# Mutating a minibinder against an ImmA/IrrE family metallo-endopeptidase

Target, a bacterial ImmA/IrrE family metallo-endopeptidase: MDPIRRPPDLLVSAKQFLAWDRFPDLAIQLIRLDRPVGYFFPQGNAHPTVLLFYTDDRVREALFLLFHEVGHYLDEDTPAGSADPDLEAEQRAWRTGKELLAEFCEKEGLPLEWLSAYEDFARASLETYREKMR

Starting minibinder: MRRRLEEIEEELVELIEEFFRTNGGGSREDAEFLAEVFVNVVISFYEDDDDPDFTEASIRTFLRDLGKKYGVPPEFTDFLLDLLFKALR

Co-folded model of the target and the binder:
């Protein structure tokens, strides 16, 4: 509806924490959609890139996906050119993302419950992934 | 006069769904998701001009890869993107 609406402050803060403060060669693009979805491009046009799709009413889920995709960016065990991470790669990405999220939550004064919510979200996502593999 | 985003998105849904019907592949739900993603990525490109790495070329690379996950070949992705860029310029 409104093409000029800015992303939620929480996601902008996380982008600054991840890309500007920690990983200056990582590009993060925040794109409005009707559901939260994340993708990591290890070989974007010039830099590794995370595309994070968000909706205003599920910002926390989008935040969790953002940290997950940065977990893929940091994953040294996934070969370059691998299009589809396997289950172990997904598990590593969620684990690494949790470590970064914990730092972000401490910096921003966010509740410890968010780490538990992240774990629940990750578990549900991994279960869906396992079913898809069968 | 205003042929706007919803009409363009539905045209993409119909084109992708027809592709799936002819060649095998995803569902209408998959076509709706892809169309929505394509439209919103292109909108963000035109609205966000402060990232030099968010270019038409990078959009094509990303969306070709995403389309492959749903059985959409890169040539069809390029066709859909050409329609979008033409409609939104």
């Amino acid at each position: 509806m409104d093409p000029i609406r800015r992303p939620p402050d929480l996601l902008v803060s996380a982008k600054q924490f991840l890309a500007w403060d920690r990983f200056p060669d990582l590009a993060i693009q925040l794109i409005r959609l009707d559901r939260p979805v994340g993708y990591f491009f290890p070989q974007g046009n010039a830099h590794p890139t995370v595309l994070l799709f968000y909706t205003d009413d599920r910002v926390r889920e989008a935040l969790f996906l953002l940290f997950h995709e940065v977990g893929h960016y940091l994953d040294e065990d996934t070969p370059a050119g691998s299009a589809d991470p396997d289950l172990e790669a997904e598990q590593r990405a969620w684990r690494t993302g949790k470590e970064l999220l914990a730092e972000f939550c401490e910096k921003e004064g966010l509740p410890l419950e968010w780490l538990s919510a992240y774990e629940d979200f990750a578990r549900a996502s991994l279960e869906t992934y396992r079913e898809k593999m069968r | 006069m205003r042929r706007r985003l919803e009409e363009i998105e539905e045209e993409l849904v119909e084109l992708i769904e027809e592709f799936f019907r002819t060649n095998g592949g995803g569902s209408r739900e998959d076509a709706e998701f892809l169309a929505e993603v394509f439209v919103n990525v292109v909108i963000s490109f035109y609205e966000d001009d402060d990232d030099p790495d968010f270019t038409e070329a990078s959009i094509r690379t990303f969306l070709r890869d995403l389309g492959k996950k749903y059985g959409v070949p890169p040539e069809f992705t390029d066709f859909l993107l050409d329609l979008l860029f033409k409609a939104l310029r």

All structures and outcomes here come from a structural model, so they are plausible predictions that no experiment has checked.

## Step 1: V37K and D53P

V37K with D53P scores far below the starting design. In the original, binder Val37 on helix 2 rests against target Leu33 and Phe53, while the binder's loop residue Asp53 hydrogen-bonds to target His47. The variant has no reliable docked arrangement. A charge in a nonpolar site could be responsible, as could a proline that stiffens the loop and cannot make the same side-chain bond.

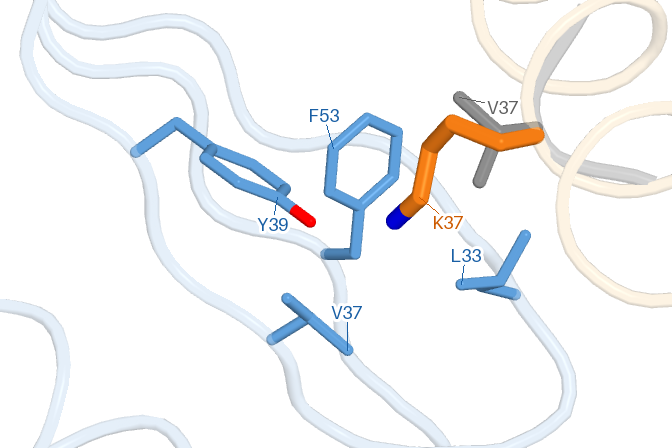
V37K, overlaid on the earlier design's pose, near target Leu33, Val37, Tyr39 and Phe53, with the old side chain gray, the new one orange and target residues blue. Only one of the repeated predictions is pictured each time, with dashes for its possible hydrogen bonds; only those that persist from model to model count as bonds in the text.

## Step 2: S44H

S44H ranks far higher than the starting design and becomes the current lead. Binder Ser44, on helix 2, only lies against target Ile31. Histidine keeps that contact and adds a hydrogen bond to target Gln29. Its longer reach and polar ring probably suit a strand that presents nonpolar and polar side chains next to each other.

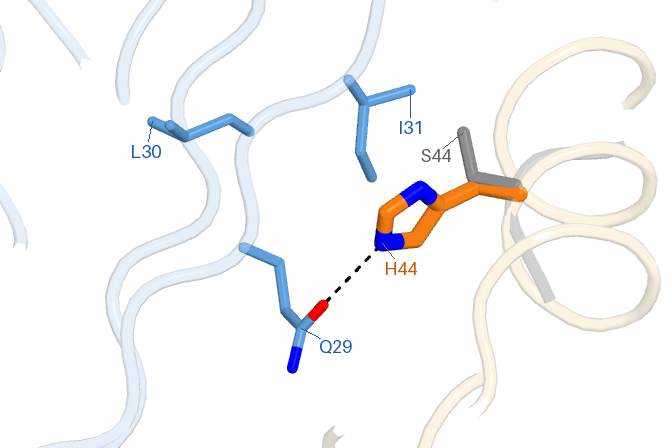
S44H with target Gln29, Leu30 and Ile31.

## Step 3: E36Q and D53N

E36Q and D53N together score above the current lead, and both are kept. Binder Glu36 places its negative charge near that of target Asp34. Glutamine retains the contacts with target Leu33 and Asp34, including a bond to the Asp34 backbone, and adds a hydrogen bond to its side chain. Binder Asn53 still touches target His47 but no longer bonds to it. Relief of repulsion is a likely explanation, though neither mutation is tested alone.

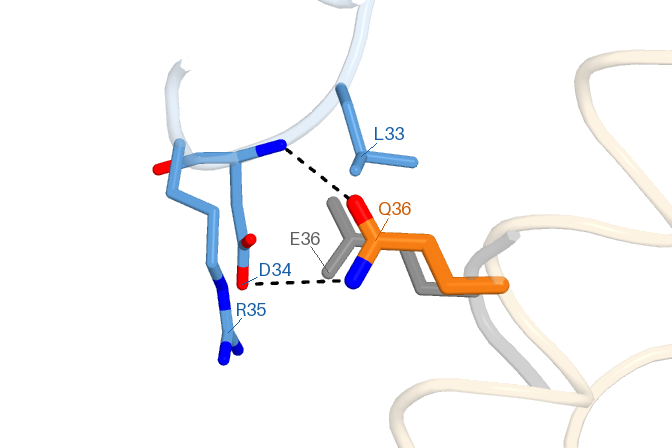
E36Q with target Leu33, Asp34 and Arg35.

## Step 4: V37W and D65M

The pair V37W and D65M is predicted to be very harmful and is dropped. The model cannot place this variant with confidence. Binder Asp65, on helix 3, only grazes target Phe41 in the current lead, so suspicion falls more on the tryptophan, which may be too bulky for valine's place against target Leu33 and Phe53.

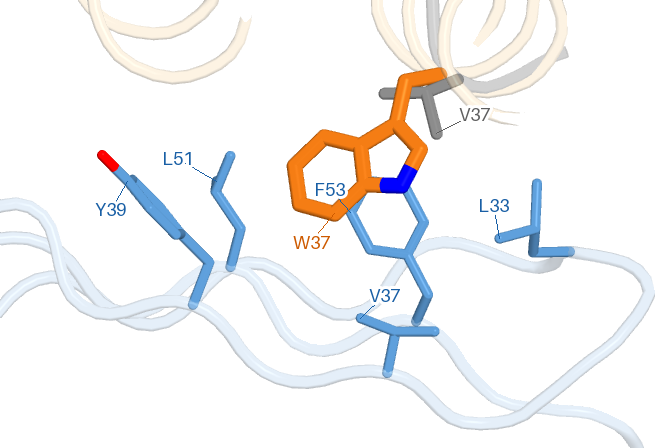
V37W with target Leu33, Val37, Tyr39, Leu51 and Phe53.

## Step 5: H44Y and F62K

With H44Y and F62K, the design ranks lower, and the current lead stands. Binder Tyr44 preserves the bond to target Gln29 and the contact with Ile31. On helix 3, binder Phe62 lies against target Phe41 and Leu51, whereas lysine meets Phe41 and Thr49. Binder Asn40 also loses touch with target Leu33. A charge on this largely nonpolar sheet surface seems the likelier cost.

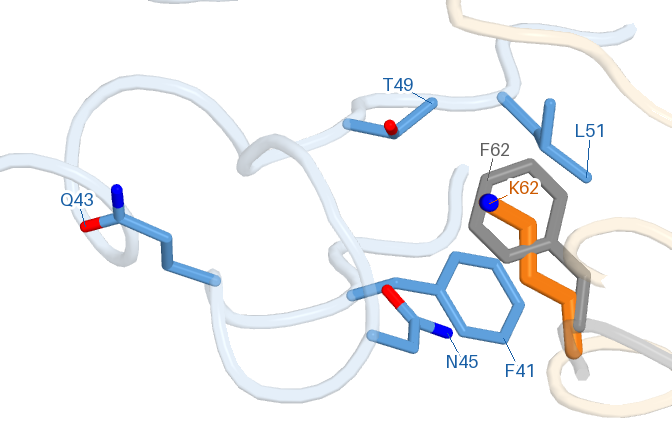
F62K with target Phe41, Gln43, Asn45, Thr49 and Leu51.

## Step 6: V37A and D51N

V37A plus D51N scores far below the current lead and is discarded. Binder Ala37 reaches target Phe53 but not Leu33. In the binder's loop, Asn51 only brushes target Gln29, to which aspartate was hydrogen-bonded. Elsewhere on helix 2 some contacts form and others break, including the Gln36 bond to the target's Asp34 side chain. Thinner packing and lost bonds may both contribute.

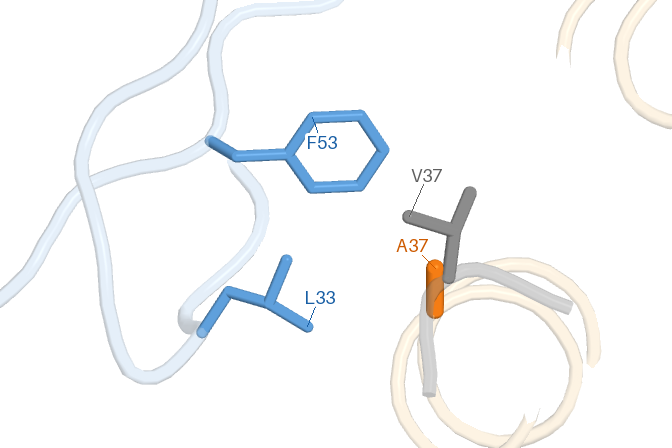
V37A with target Leu33 and Phe53.

## Step 7: Q36L and K69H

Q36L and K69H are predicted to be harmless, scoring about level with the current lead, which stays. Binder Leu36 rests on target Leu33 and Asp34 without glutamine's hydrogen bonds. Binder Lys69 has no persistent contact here, and histidine just skims target Ala83, while binder Glu47 picks up target Ile4. This suggests that shedding the negative charge at position 36 matters more than hydrogen bonding there.

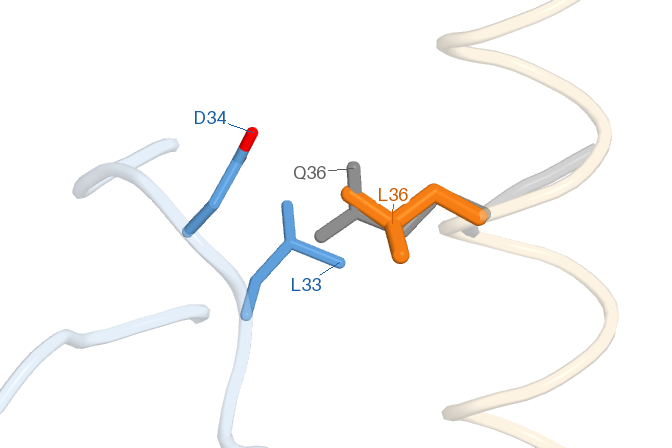
Q36L with target Leu33 and Asp34.

## Step 8: H44E and T61H

Combining H44E with T61H ranks far lower, so neither is kept. Binder Glu44 touches target Ile31 but lacks the bond to Gln29, just as serine did. On helix 3, His61 bonds to the backbone of target Gln43, which threonine hardly reached, and lies against Gly44. Binder Asn40 gains a bond to the backbone of target Arg32. Losing the Gln29 bond may outweigh these gains, though His61 could carry its own cost.

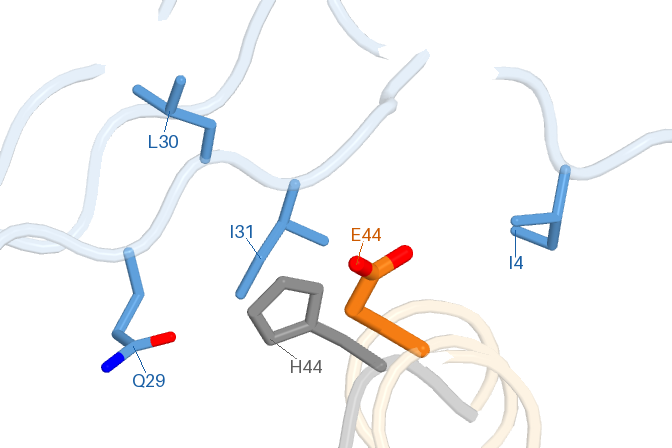
H44E with target Ile4, Gln29, Leu30 and Ile31.

## Step 9: F33H and Q36K

F33H with Q36K is predicted to be helpful, and this variant becomes the current lead. On helix 2, binder Phe33 lies against target Arg35 and Val37, whereas histidine hydrogen-bonds to Arg35 and Tyr39. Binder Lys36 gives up glutamine's bonds and the target Leu33 contact, but stays against Asp34. No salt bridge appears, although the opposite charges may still attract. Either mutation could account for the gain.

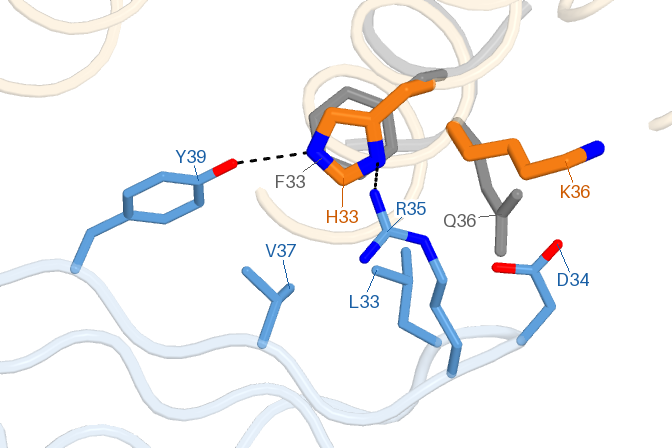
F33H and Q36K with target Leu33, Asp34, Arg35, Val37 and Tyr39.

## Step 10: N53G and L66I

N53G and L66I score below the current lead and are set aside. Binder Asn53, which in this lead both touches and hydrogen-bonds to target His47, gives way to a glycine that only grazes Asn45. On helix 3, Ile66 keeps leucine's contact with target Tyr39 and adds Phe41. The lost His47 contact, a looser loop or isoleucine's weaker preference for helices could each explain the decline.

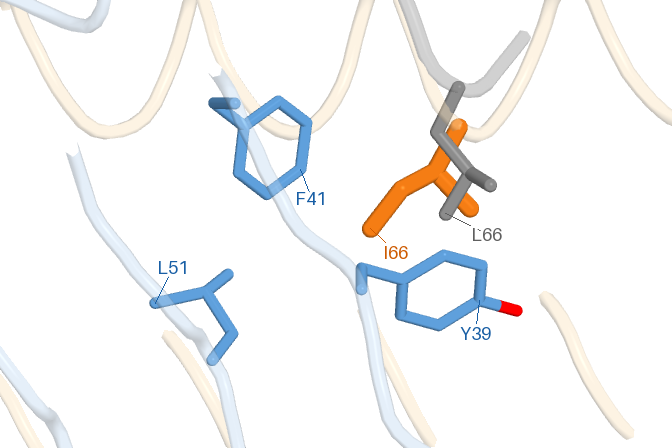
L66I with target Tyr39 and Phe41.

## Step 11: A57R and L66M

The variant carrying A57R and L66M ranks far lower and is not kept. Binder Ala57, on helix 3, lightly touches target Asn45, and arginine finds no lasting partner. Binder Met66 reaches target Phe41 as well as Tyr39. These contacts do not explain so large a drop.

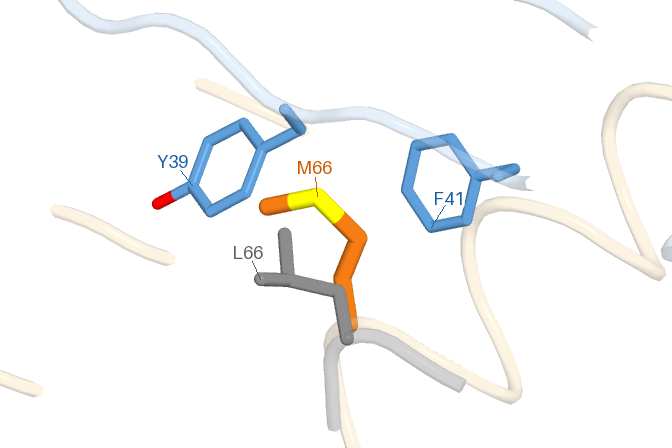
L66M with target Tyr39 and Phe41.

## Step 12: V37Y and K69L

V37Y together with K69L is predicted to be strongly harmful, leaving the current lead in place. Binder Tyr37 keeps target Leu33 and Phe53 and bonds to Arg35, while Leu69 loses lysine's faint contacts with target Ala83 and Asp84. The whole binder shifts, and despite some new contacts, its His33 loses the bonds to target Arg35 and Tyr39. The large ring may be pushing helix 2 out of position.

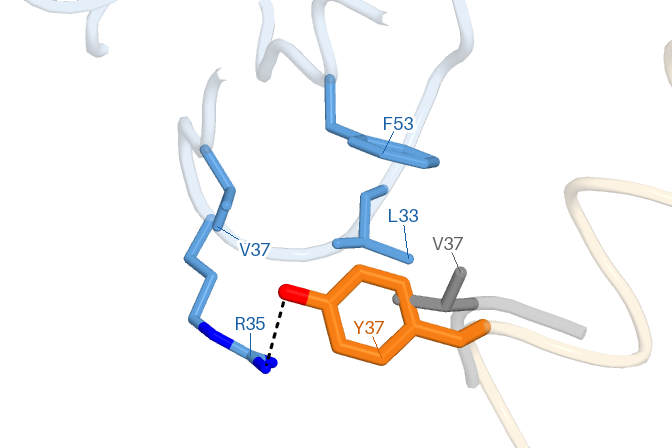
V37Y with target Leu33, Arg35, Val37 and Phe53.

## Step 13: D50T and F54N

D50T and F54N, both in the binder's loop, rank lower and are dropped. Position 50 has no regular target contact with either side chain. Binder Phe54 rests on target Gln29, which asparagine does not, and neighbouring Asn53 stops packing against target His47. Binder Phe45 now meets Gln29 and Ser58 bonds to target Asn45, but apparently these do not compensate. The Phe54 ring may help seat the loop.

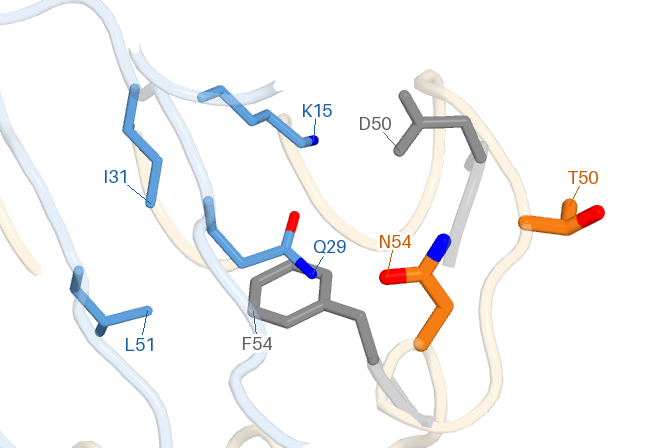
F54N and D50T with target Lys15, Gln29, Ile31 and Leu51.

## Step 14: S58T and L66V

S58T with L66V scores far below the current lead, which is retained. Binder Thr58 hydrogen-bonds to target Asn45, where serine simply touches it, and Val66 still meets target Tyr39. The contacts offer no clear cause. Both new residues branch at the beta carbon, which might destabilize helix 3.

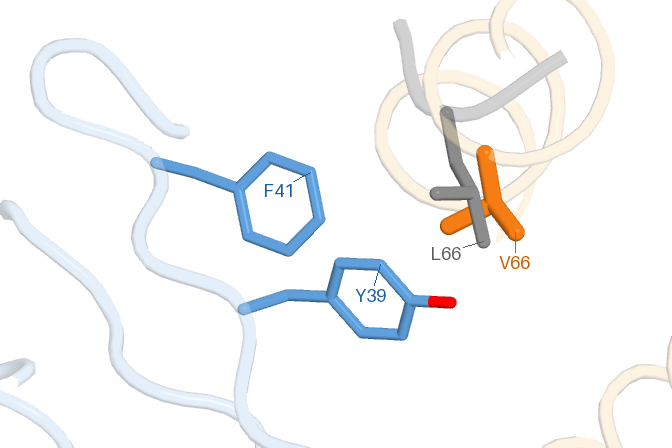
L66V with target Tyr39 and Phe41.

## Step 15: T61S

T61S scores about the same as the current lead and is not adopted. Binder Thr61 lies against target Gly44 in this lead, while serine only skims Gly44 and Asn45. The threonine methyl group therefore seems to contribute little.

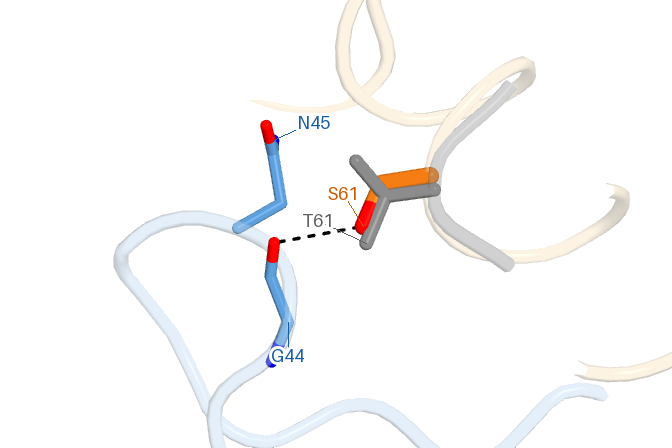
T61S with target Gly44 and Asn45.

## Step 16: F62L and K69Q

F62L and K69Q are predicted to be harmless but bring no gain, so the current lead stays. Binder Leu62 keeps target Phe41, Gly44 and Thr49 and loses Leu51, while Gln69 brushes target Tyr39. Binder Leu66 gains target Phe41, and Tyr70 bonds to Tyr39. Lysine at position 62 also lost Leu51, so nonpolar character may matter more than that contact or an aromatic ring.

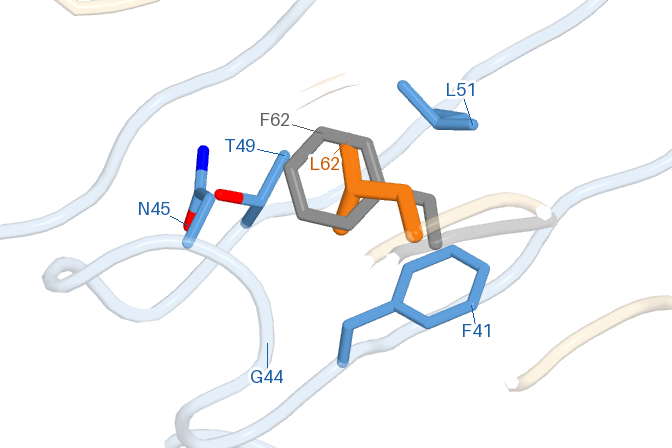
F62L with target Phe41, Gly44, Asn45, Thr49 and Leu51.

## Step 17: N40D and L66K

N40D plus L66K ranks far lower and is discarded. In the current lead, binder Asn40 on helix 2 touches target Leu33, and Leu66 covers target Tyr39. The model finds no dependable way to dock the variant. Each mutation puts a charge against a nonpolar surface, where shedding water is likely to be costly.

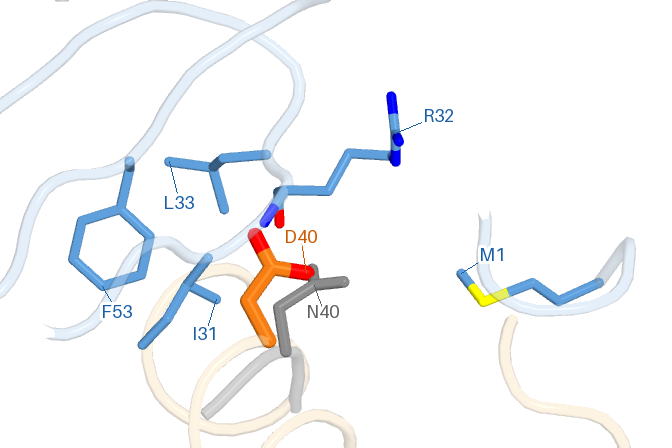
N40D, overlaid on the earlier design's pose, near target Met1, Ile31, Arg32, Leu33 and Phe53.

## Step 18: N40A

N40A leaves the score about unchanged and is not carried forward. Binder Ala40 trades asparagine's contact with target Leu33 for glancing ones with Ile31, Arg32, Leu33 and Phe53. The amide appears dispensable, so any harm from aspartate here would more likely come from its charge.

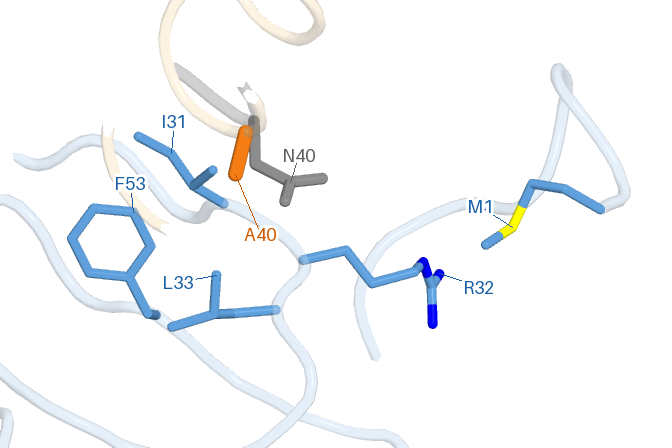
N40A with target Met1, Ile31, Arg32, Leu33 and Phe53.

## What this target wants from a binder

The best design is the lead from step 9, carrying F33H, E36K, S44H and D53N. It ranks far higher than the start, with a confidently predicted interface.

Final sequence: MRRRLEEIEEELVELIEEFFRTNGGGSREDAEHLAKVFVNVVIHFYEDDDDPNFTEASIRTFLRDLGKKYGVPPEFTDFLLDLLFKALR

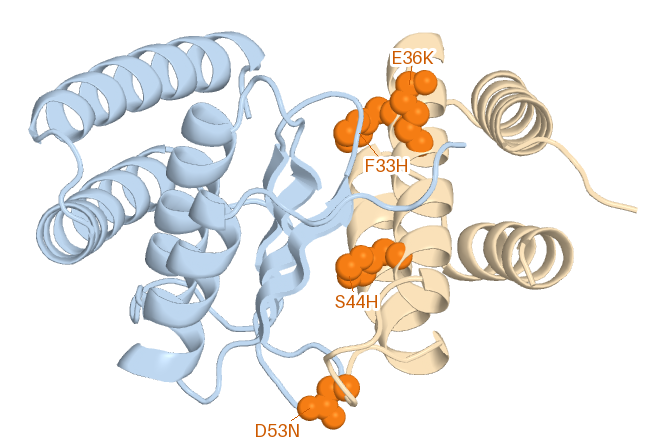
The final complex, with the target pale blue, the binder pale orange and side chains that differ from the start as orange spheres.

On binder helix 2, the predictions favor valine at position 37 against target Leu33 and Phe53, with binder Val41 alongside. Every variant with a smaller, larger or charged residue at 37 scores far lower, though each has a second mutation. Histidine at 44, spanning target Gln29 and Ile31, is the one large gain traced to a single mutation. Also favored, as a pair, are histidine at 33, bonding to target Arg35 and Tyr39, and lysine at 36, beside target Asp34. Neutral residues serve at 36 too, but an acid is best avoided.

In the binder's loop, the predictions favor keeping Asp51 and Phe54 against target Gln29, and a polar residue such as Asn53 against target His47. On helix 3 they favor phenylalanine or leucine at 62, over target Phe41, and leucine at 66, over target Tyr39. All replacements at 66 rank lower, again always in pairs.

Binder positions 40, 61 and 69 appear to tolerate modest changes. The main things to avoid are charges on the nonpolar contacts and a change of size at position 37. Extra contacts are no guarantee of better predicted binding, since several variants gain them and still rank lower.